# Side-chain changes in a minibinder against isochorismatase domain-containing protein 1

The starting design was a helical minibinder of 70 residues, modelled against eukaryotic isochorismatase domain-containing protein 1.

Target sequence: MAHFRPGRLNAKSTLLMLCDVQTRFSEVVSFFPSVSFVANRMVRASTILDLPVIATEQNPLRLGATVPEVGLDELVTSGRASVYPKTKFSMMIPEVVRDLERMKPKSVVVFGLEAHVCVQQTVLDLLARGDVEVHVLTDGTSSQRTFDRQTAFERMKQAGAFLTTSESALFDMLENSADNPHFKPISNLCKQLPPDTGIPFQK

Starting design: MSELPALSPEEIAEEFAALGVPLTAEEFADVYRRYFAPFPKELASVSREELLERIRTVAKRVAAELRRRR

Computed backbone of the complex, before any changes:
Amino acid sequence: MAHFRPGRLNAKSTLLMLCDVQTRFSEVVSFFPSVSFVANRMVRASTILDLPVIATEQNPLRLGATVPEVGLDELVTSGRASVYPKTKFSMMIPEVVRDLERMKPKSVVVFGLEAHVCVQQTVLDLLARGDVEVHVLTDGTSSQRTFDRQTAFERMKQAGAFLTTSESALFDMLENSADNPHFKPISNLCKQLPPDTGIPFQK
Amino acid sequence: MSELPALSPEEIAEEFAALGVPLTAEEFADVYRRYFAPFPKELASVSREELLERIRTVAKRVAAELRRRR
């Protein structure tokens, strides 16, 4: 029997999944500055909210490492992030599956590249498991062509993913401005003016 | 003339040690299987400088992993 799932996020049970935000993509992906900005915002939020991070890099000898402005190296050094190279398009490689089975998050927040390839395949694999709710950060997810990105968002939403934005996801995890010591650091983080996402308004 | 990787697996292991991340044989086999073995064509074609940069990145990640296990 299907149950209503409102898609609320709780910091204590949320995993961040950072997909392939690599140097070679910075030259070709539409609205890449928004992707790298949101990835950095989420990396910084992970230290504030104590969120684990799993990142992947597609064929990094060819495509390069995660771009330095994301700030992933500091997270790896501190032990908050695990980073795995892959040849599979989906992030759901054996190492990631084992991490998920150990962590048992209620929710994952996915962002990165490319929306219609690695991100979409990851989201569909996660949803097929049925044991985790999947959120996609639309302001942190893109493709070389905006048409591919838009179609991928619709496909993932149709499959049961929650489409959201980085600010909305972070404030959902905060819940309350009055009794949360993380409110001020997160609020300050979200005051930085984001780059254009290129996501159109509905006519 | 056959195309050879810029560094042999043994030379890659030596680079980890030079970076302050010495690995046992078992640890290196696992690192190599995860970070290098899946990319044989790329290993054969990248320059020495490109491979050394990749090794530095992997060494940071492996050092963090080992700190959590040891």

The binder's Phe39, in a loop, lay across target residues Asn59, Pro60, Pro85, Lys86 and Thr87, with Tyr35 of helix 2 also on Pro85. Binder residues Glu42, Leu43, Val46 and Arg54 gathered around the target's Leu61, while helix 4 ran past the target's Glu57, Val83, Val76, Thr77 and Gly79. All structures and effects on binding described here were computed, not measured.

## Step 1: F39I/E42N

Isoleucine replaced the binder's Phe39, which spanned the target's Pro60 and Pro85, and asparagine replaced Glu42, which hydrogen-bonded to target Asn59 and paired with Arg62. Predicted binding was far weaker. The variant could not be placed reliably, and the loss of the ring could not be separated from that of the charge.

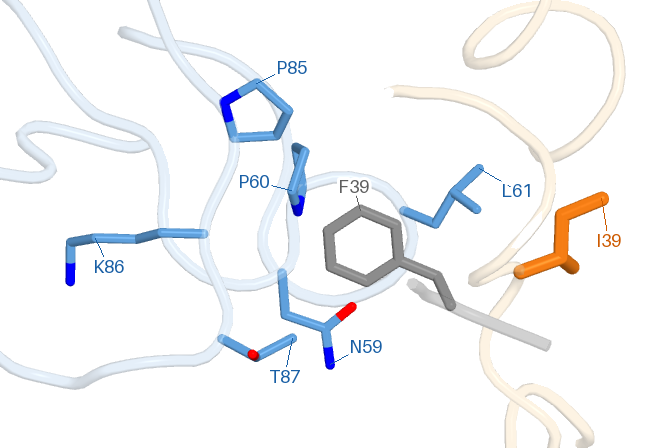
F39I laid onto the earlier pose near Asn59, Pro60 and Pro85, with the old side chain gray, the new one orange and target residues blue. Dashes in these pictures mark polar contacts in a single prediction; the discussion ignores those that don't recur across predictions.

## Step 2: F39M

Phe39 alone was changed to methionine in the starting design, removing the ring from the same patch. This weakened predicted binding. The binder shifted, Met39 touched target Asn59, Leu61 and Arg62, and Glu42 lost its hydrogen bond. A flexible chain probably could not cover both target prolines as a flat ring had.

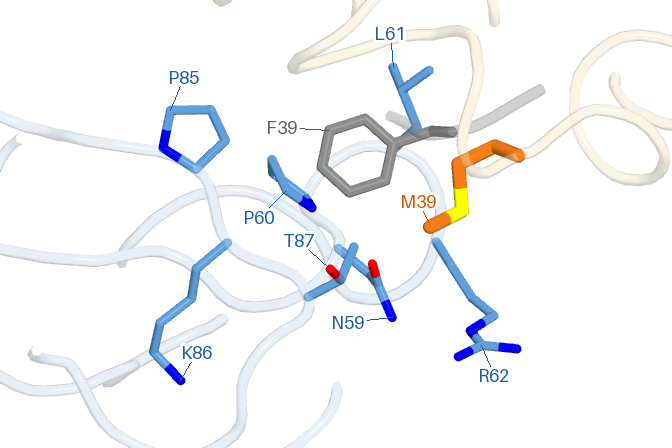
F39M beside target Asn59, Pro60, Leu61, Arg62 and Pro85.

## Step 3: P38E/R67Y

The binder's Pro38 grazed target Thr87, and Arg67 hydrogen-bonded to the backbone of Thr77. With glutamate and tyrosine in their places, predicted binding was weaker. Neither newcomer kept a steady contact; the lost hydrogen bond or a less rigid loop could have been responsible.

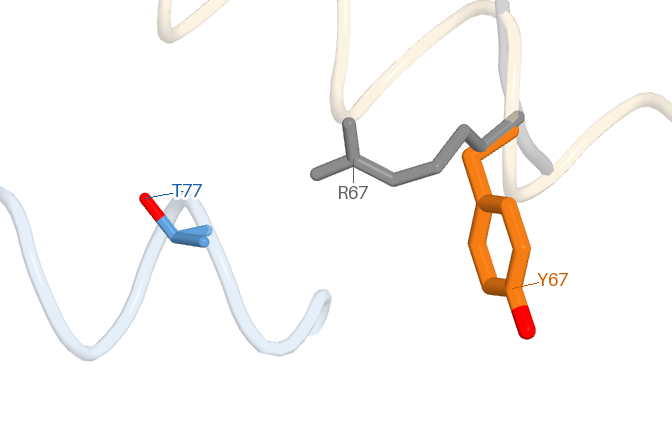
R67Y near target Thr77.

## Step 4: R34I

Arg34, in binder helix 2, only brushed the target's Pro85 and Glu95. Changing it to isoleucine made predicted binding far stronger, and the variant became the best design so far. Ile34 packed against Glu95, and salt bridges appeared from binder Arg33 to Glu95 and from binder Glu65 to target Arg98. The compact hydrophobic side chain may have let the helix settle, with its neighbour supplying the charge.

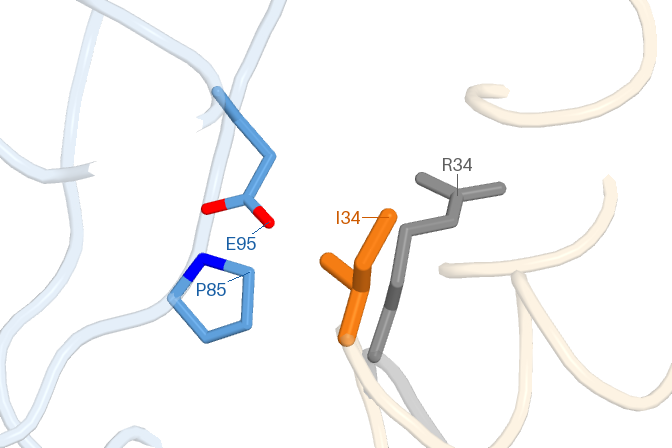
R34I with target Pro85 and Glu95.

## Step 5: P38L/E65D

On this new background, leucine replaced Pro38 at the edge of target Thr87, and aspartate replaced Glu65, the partner of target Arg98. The pair gave weaker predicted binding. Leu38 only skimmed Pro85 and Thr87, and Asp65, perhaps too short, made no lasting contact. Either change could have carried the cost.

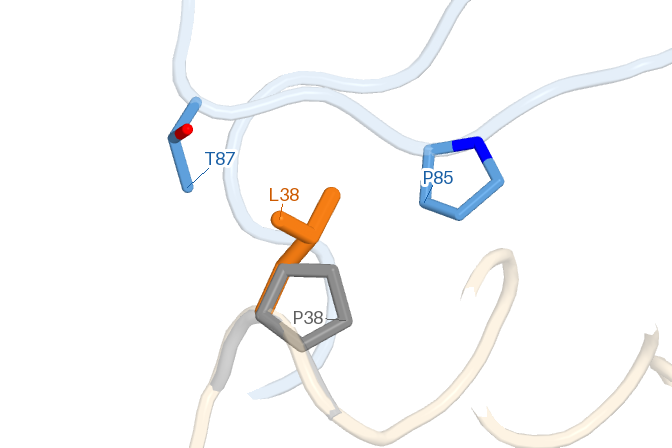
P38L near target Pro85 and Thr87.

## Step 6: F39D/E65R

Aspartate took the place of Phe39 on the target's prolines, and arginine that of Glu65 opposite target Arg98. Predicted binding fell sharply, with no dependable pose. Both changes were plausible causes, since one put charge on a largely nonpolar patch and the other brought like charges together.

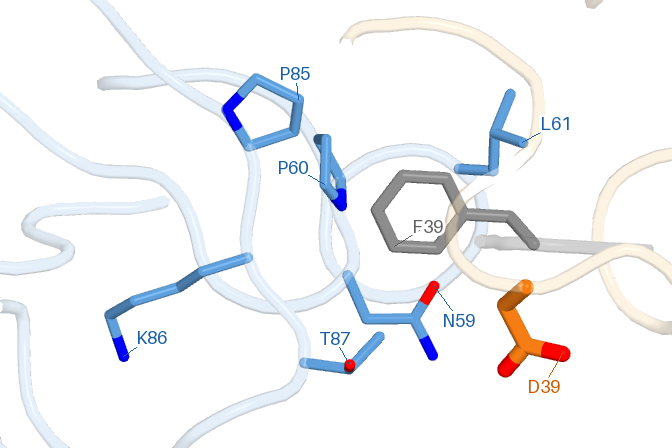
F39D with target Asn59, Pro60, Pro85 and Thr87.

## Step 7: K60P

Lys60, within binder helix 4, lightly touched target Asp73 and Val76. Proline here left predicted binding much weaker. The new residue had no steady contact, the pose moved, and Arg33 and Ile34 left target Glu95. Proline lacks the backbone NH needed within a helix, so it probably distorted helix 4.

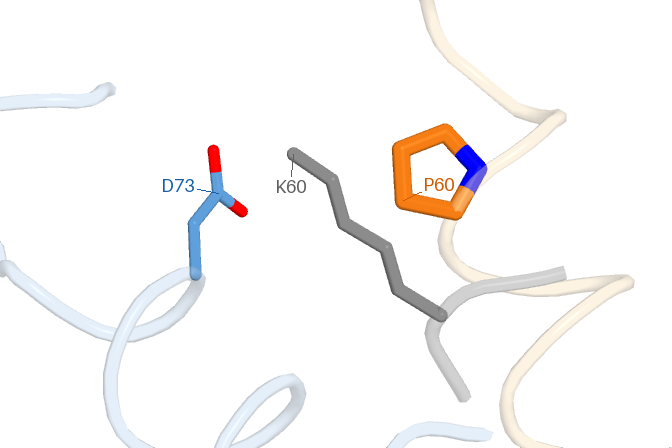
K60P near target Asp73.

## Step 8: R54Y/V58Q

The binder's Arg54 formed a salt bridge with target Glu57 and rested on Pro60 and Leu61, whereas Val58 had no regular contact. With tyrosine and glutamine substituted, predicted binding was stronger, and both changes were carried forward. Tyr54 kept the packing without the salt bridge, Gln58 brushed Glu57, and Phe39 now reached Leu61 too. A ring may suit this nonpolar ridge better, although neither change was tested alone.

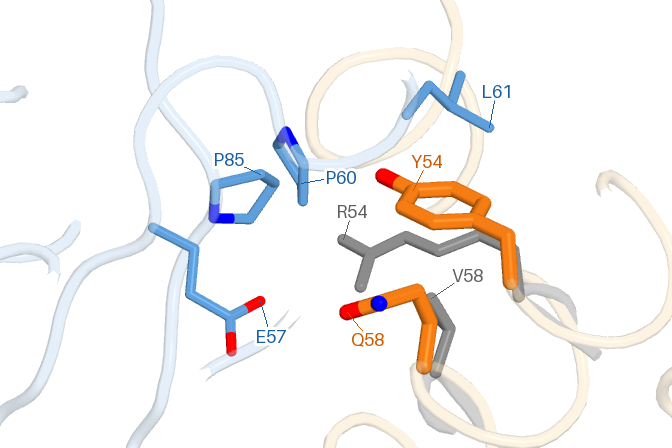
R54Y/V58Q with target Glu57, Pro60, Leu61 and Pro85.

## Step 9: E65Q

The binder's Glu65, still paired with target Arg98, became its neutral counterpart, glutamine. Predicted binding was essentially unchanged, and the change was not kept. Gln65 hydrogen-bonded to target Tyr84 instead, suggesting that one polar contact could substitute for another here.

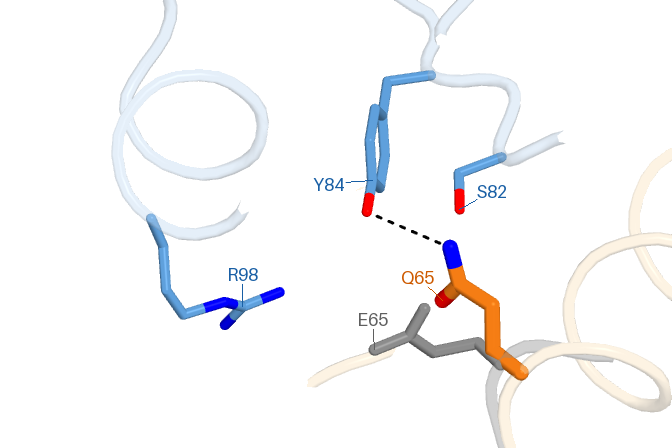
E65Q among target Ser82, Tyr84 and Arg98.

## Step 10: S45A/A63K

Neither Ser45 in binder helix 3 nor Ala63 in helix 4 touched the target consistently. Alanine and lysine at these positions left predicted binding about the same, and the best design so far stood. The new side chains also stayed off the target, which probably explained the tolerance.

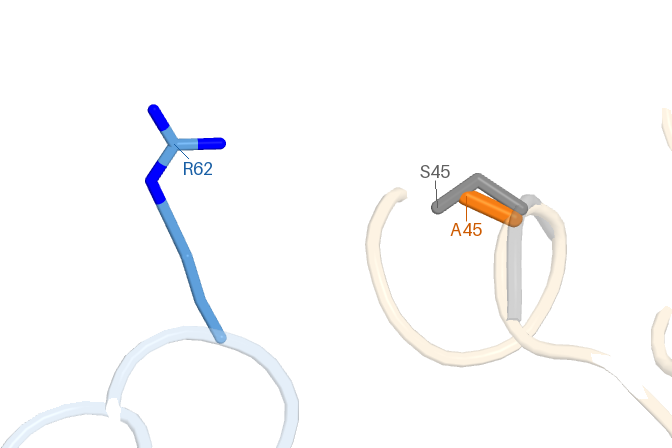
S45A near target Arg62.

## Step 11: Q58F

The binder's Gln58, at the fringe of target Glu57, was changed to phenylalanine. The result was far weaker predicted binding. Phe58 did pack on the target's Pro60 and Pro85, so the contacts alone did not explain the loss. The ring may have crowded a surface that Phe39 already occupied.

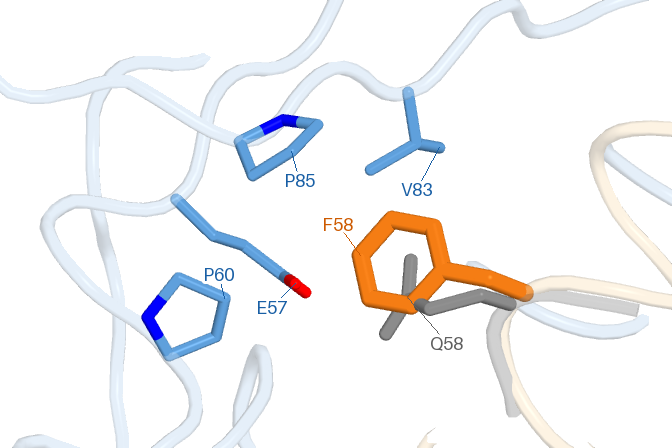
Q58F with target Glu57, Pro60, Val83 and Pro85.

## Step 12: R33Q/E42M

Glutamine replaced binder Arg33, which paired with target Glu95, and methionine replaced Glu42, which bonded to target Asn59 and Arg62. Predicted binding weakened. Gln33 had no stable partner, Met42 merely packed on Leu61 and Arg62, and Phe39 lost touch with Leu61. The missing polar bonds were the likely cause, though their shares were unresolved.

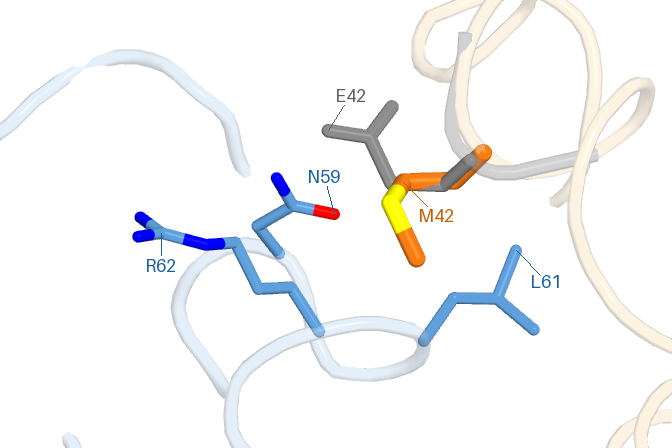
E42M with target Asn59, Leu61 and Arg62.

## Step 13: F39Q/E42Q

Glutamine was placed at both Phe39, on the patch between target Pro60 and Pro85, and Glu42, beside Asn59 and Arg62. The variant was predicted to bind much more weakly. Gln39 hydrogen-bonded to the Leu61 backbone but abandoned Pro85, Lys86 and Thr87, while Gln42 lost the glutamate's hydrogen bond and salt bridge. The new bond apparently could not offset these losses.

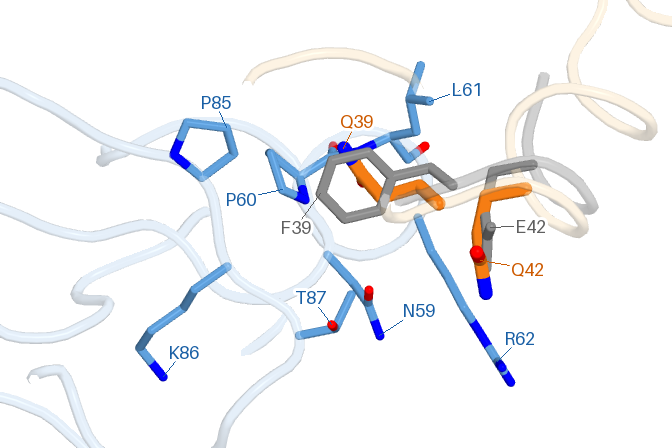
F39Q/E42Q with target Asn59, Pro60, Leu61, Arg62 and Pro85.

## Step 14: K60V

In the best design so far, binder Lys60 now formed a salt bridge with target Asp73. Valine made little difference to predicted binding and was not adopted. Val60 grazed Asp73, Val76 and Thr77, while binder Arg61 left Val76 and paired with Asp73, possibly compensating. The earlier proline result therefore seemed to reflect the backbone more than the lost charge.

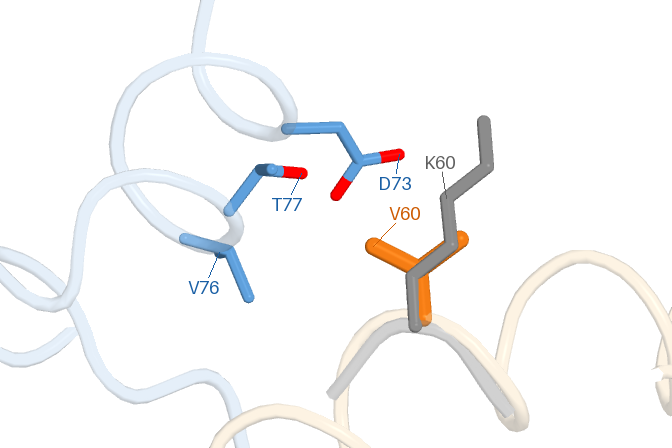
K60V near target Asp73, Val76 and Thr77.

## Step 15: R61Q/R67Y

The binder's Arg61 paired with target Glu57 and lay on Val76 and Val83, while Arg67 bonded to the Thr77 backbone. Changing them to glutamine and tyrosine greatly weakened predicted binding. Gln61 moved to Ser82 and Val83, bonding to the latter's backbone, Tyr67 found no steady partner, and binder Ala64 came off Val76. Together the changes probably loosened the hold of helix 4.

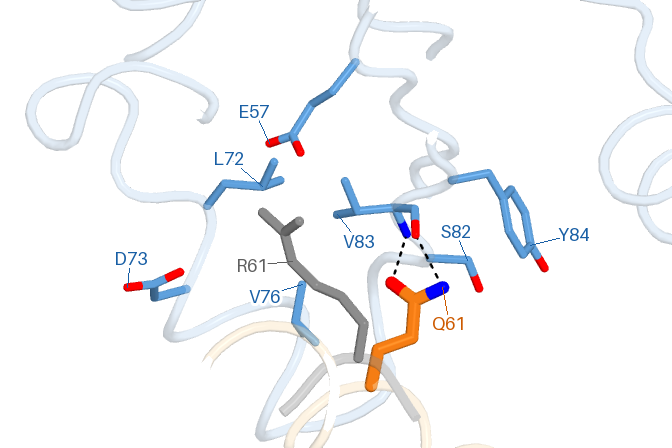
R61Q with target Glu57, Val76, Ser82 and Val83.

## Step 16: F39Y/R61I

Tyrosine replaced Phe39 on the proline patch, and isoleucine replaced Arg61, the partner of target Glu57. Predicted binding was far weaker. Tyr39 kept most of the packing and hydrogen-bonded to the Lys86 backbone, while Ile61 held the target's Val76 and Val83 but not Glu57. The contacts with Glu95 and the salt bridge to Arg62 also vanished, suggesting a disturbance across the interface.

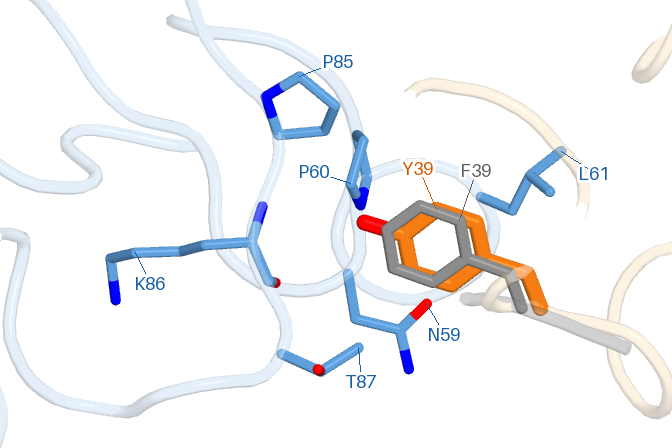
F39Y with target Asn59, Pro60, Pro85 and Lys86.

## Step 17: Y35E

The binder's Tyr35 rested on target Pro85. With glutamate there, predicted binding dropped steeply. Glu35 still touched Pro85 and binder Ser45 gained a hydrogen bond to Arg62, but Arg33 and Ile34 left Glu95, and Glu42 lost its salt bridge. The ring had probably helped to position the neighbouring contacts.

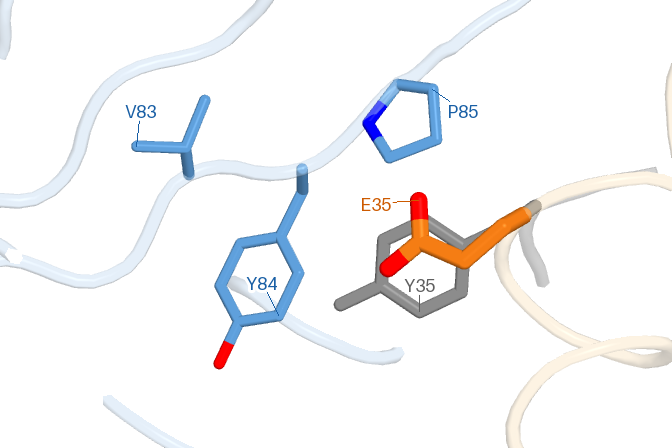
Y35E beside target Val83, Tyr84 and Pro85.

## Step 18: F39Y

Phe39, spread across both target prolines, was changed to tyrosine alone. Predicted binding stayed about level, and phenylalanine was retained. Tyr39 gave up Pro60 but kept Asn59, Leu61, Pro85 and Thr87 and bonded to the Lys86 backbone. This tolerance pointed to R61I as the main cause of the loss in step 16.

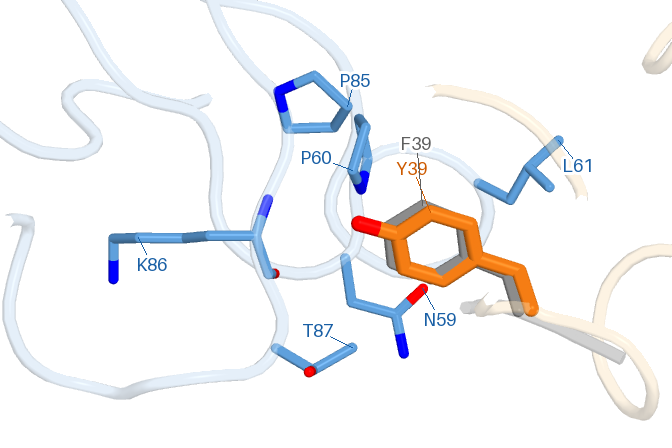
F39Y with target Asn59, Leu61, Pro85, Lys86 and Thr87.

## The final design

The best design overall carried R34I/R54Y/V58Q. Its interface was modelled with confidence, and its predicted binding was far stronger than that of the start.

Final design: MSELPALSPEEIAEEFAALGVPLTAEEFADVYRIYFAPFPKELASVSREELLEYIRTQAKRVAAELRRRR

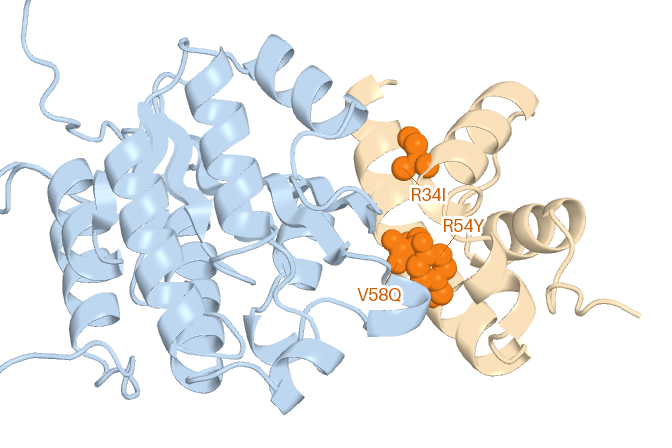
The whole final complex, with the target pale blue, the binder pale orange and the side chains that differ from the start as orange spheres.

## What the target wants from a binder

The predictions favored aromatic cover for the target's Pro60, Leu61 and Pro85: phenylalanine or tyrosine at binder position 39, tyrosine at 35, and tyrosine at 54, tested only alongside Gln58. Isoleucine at 34, against target Glu95, gave the largest gain.

Around this core they favored arginine at binder position 61, for target Glu57. Glutamate at 42 for Asn59 and Arg62, arginine at 33 for Glu95 and arginine at 67 for the Thr77 backbone also appeared worth keeping, though each was changed only in combination. Position 65 accepted glutamate or glutamine, position 60 lysine or valine, and positions 45 and 63 tolerated the changes tried.

The predictions argued against a nonaromatic residue at 39, an acid at 35, phenylalanine at 58 and proline within helix 4.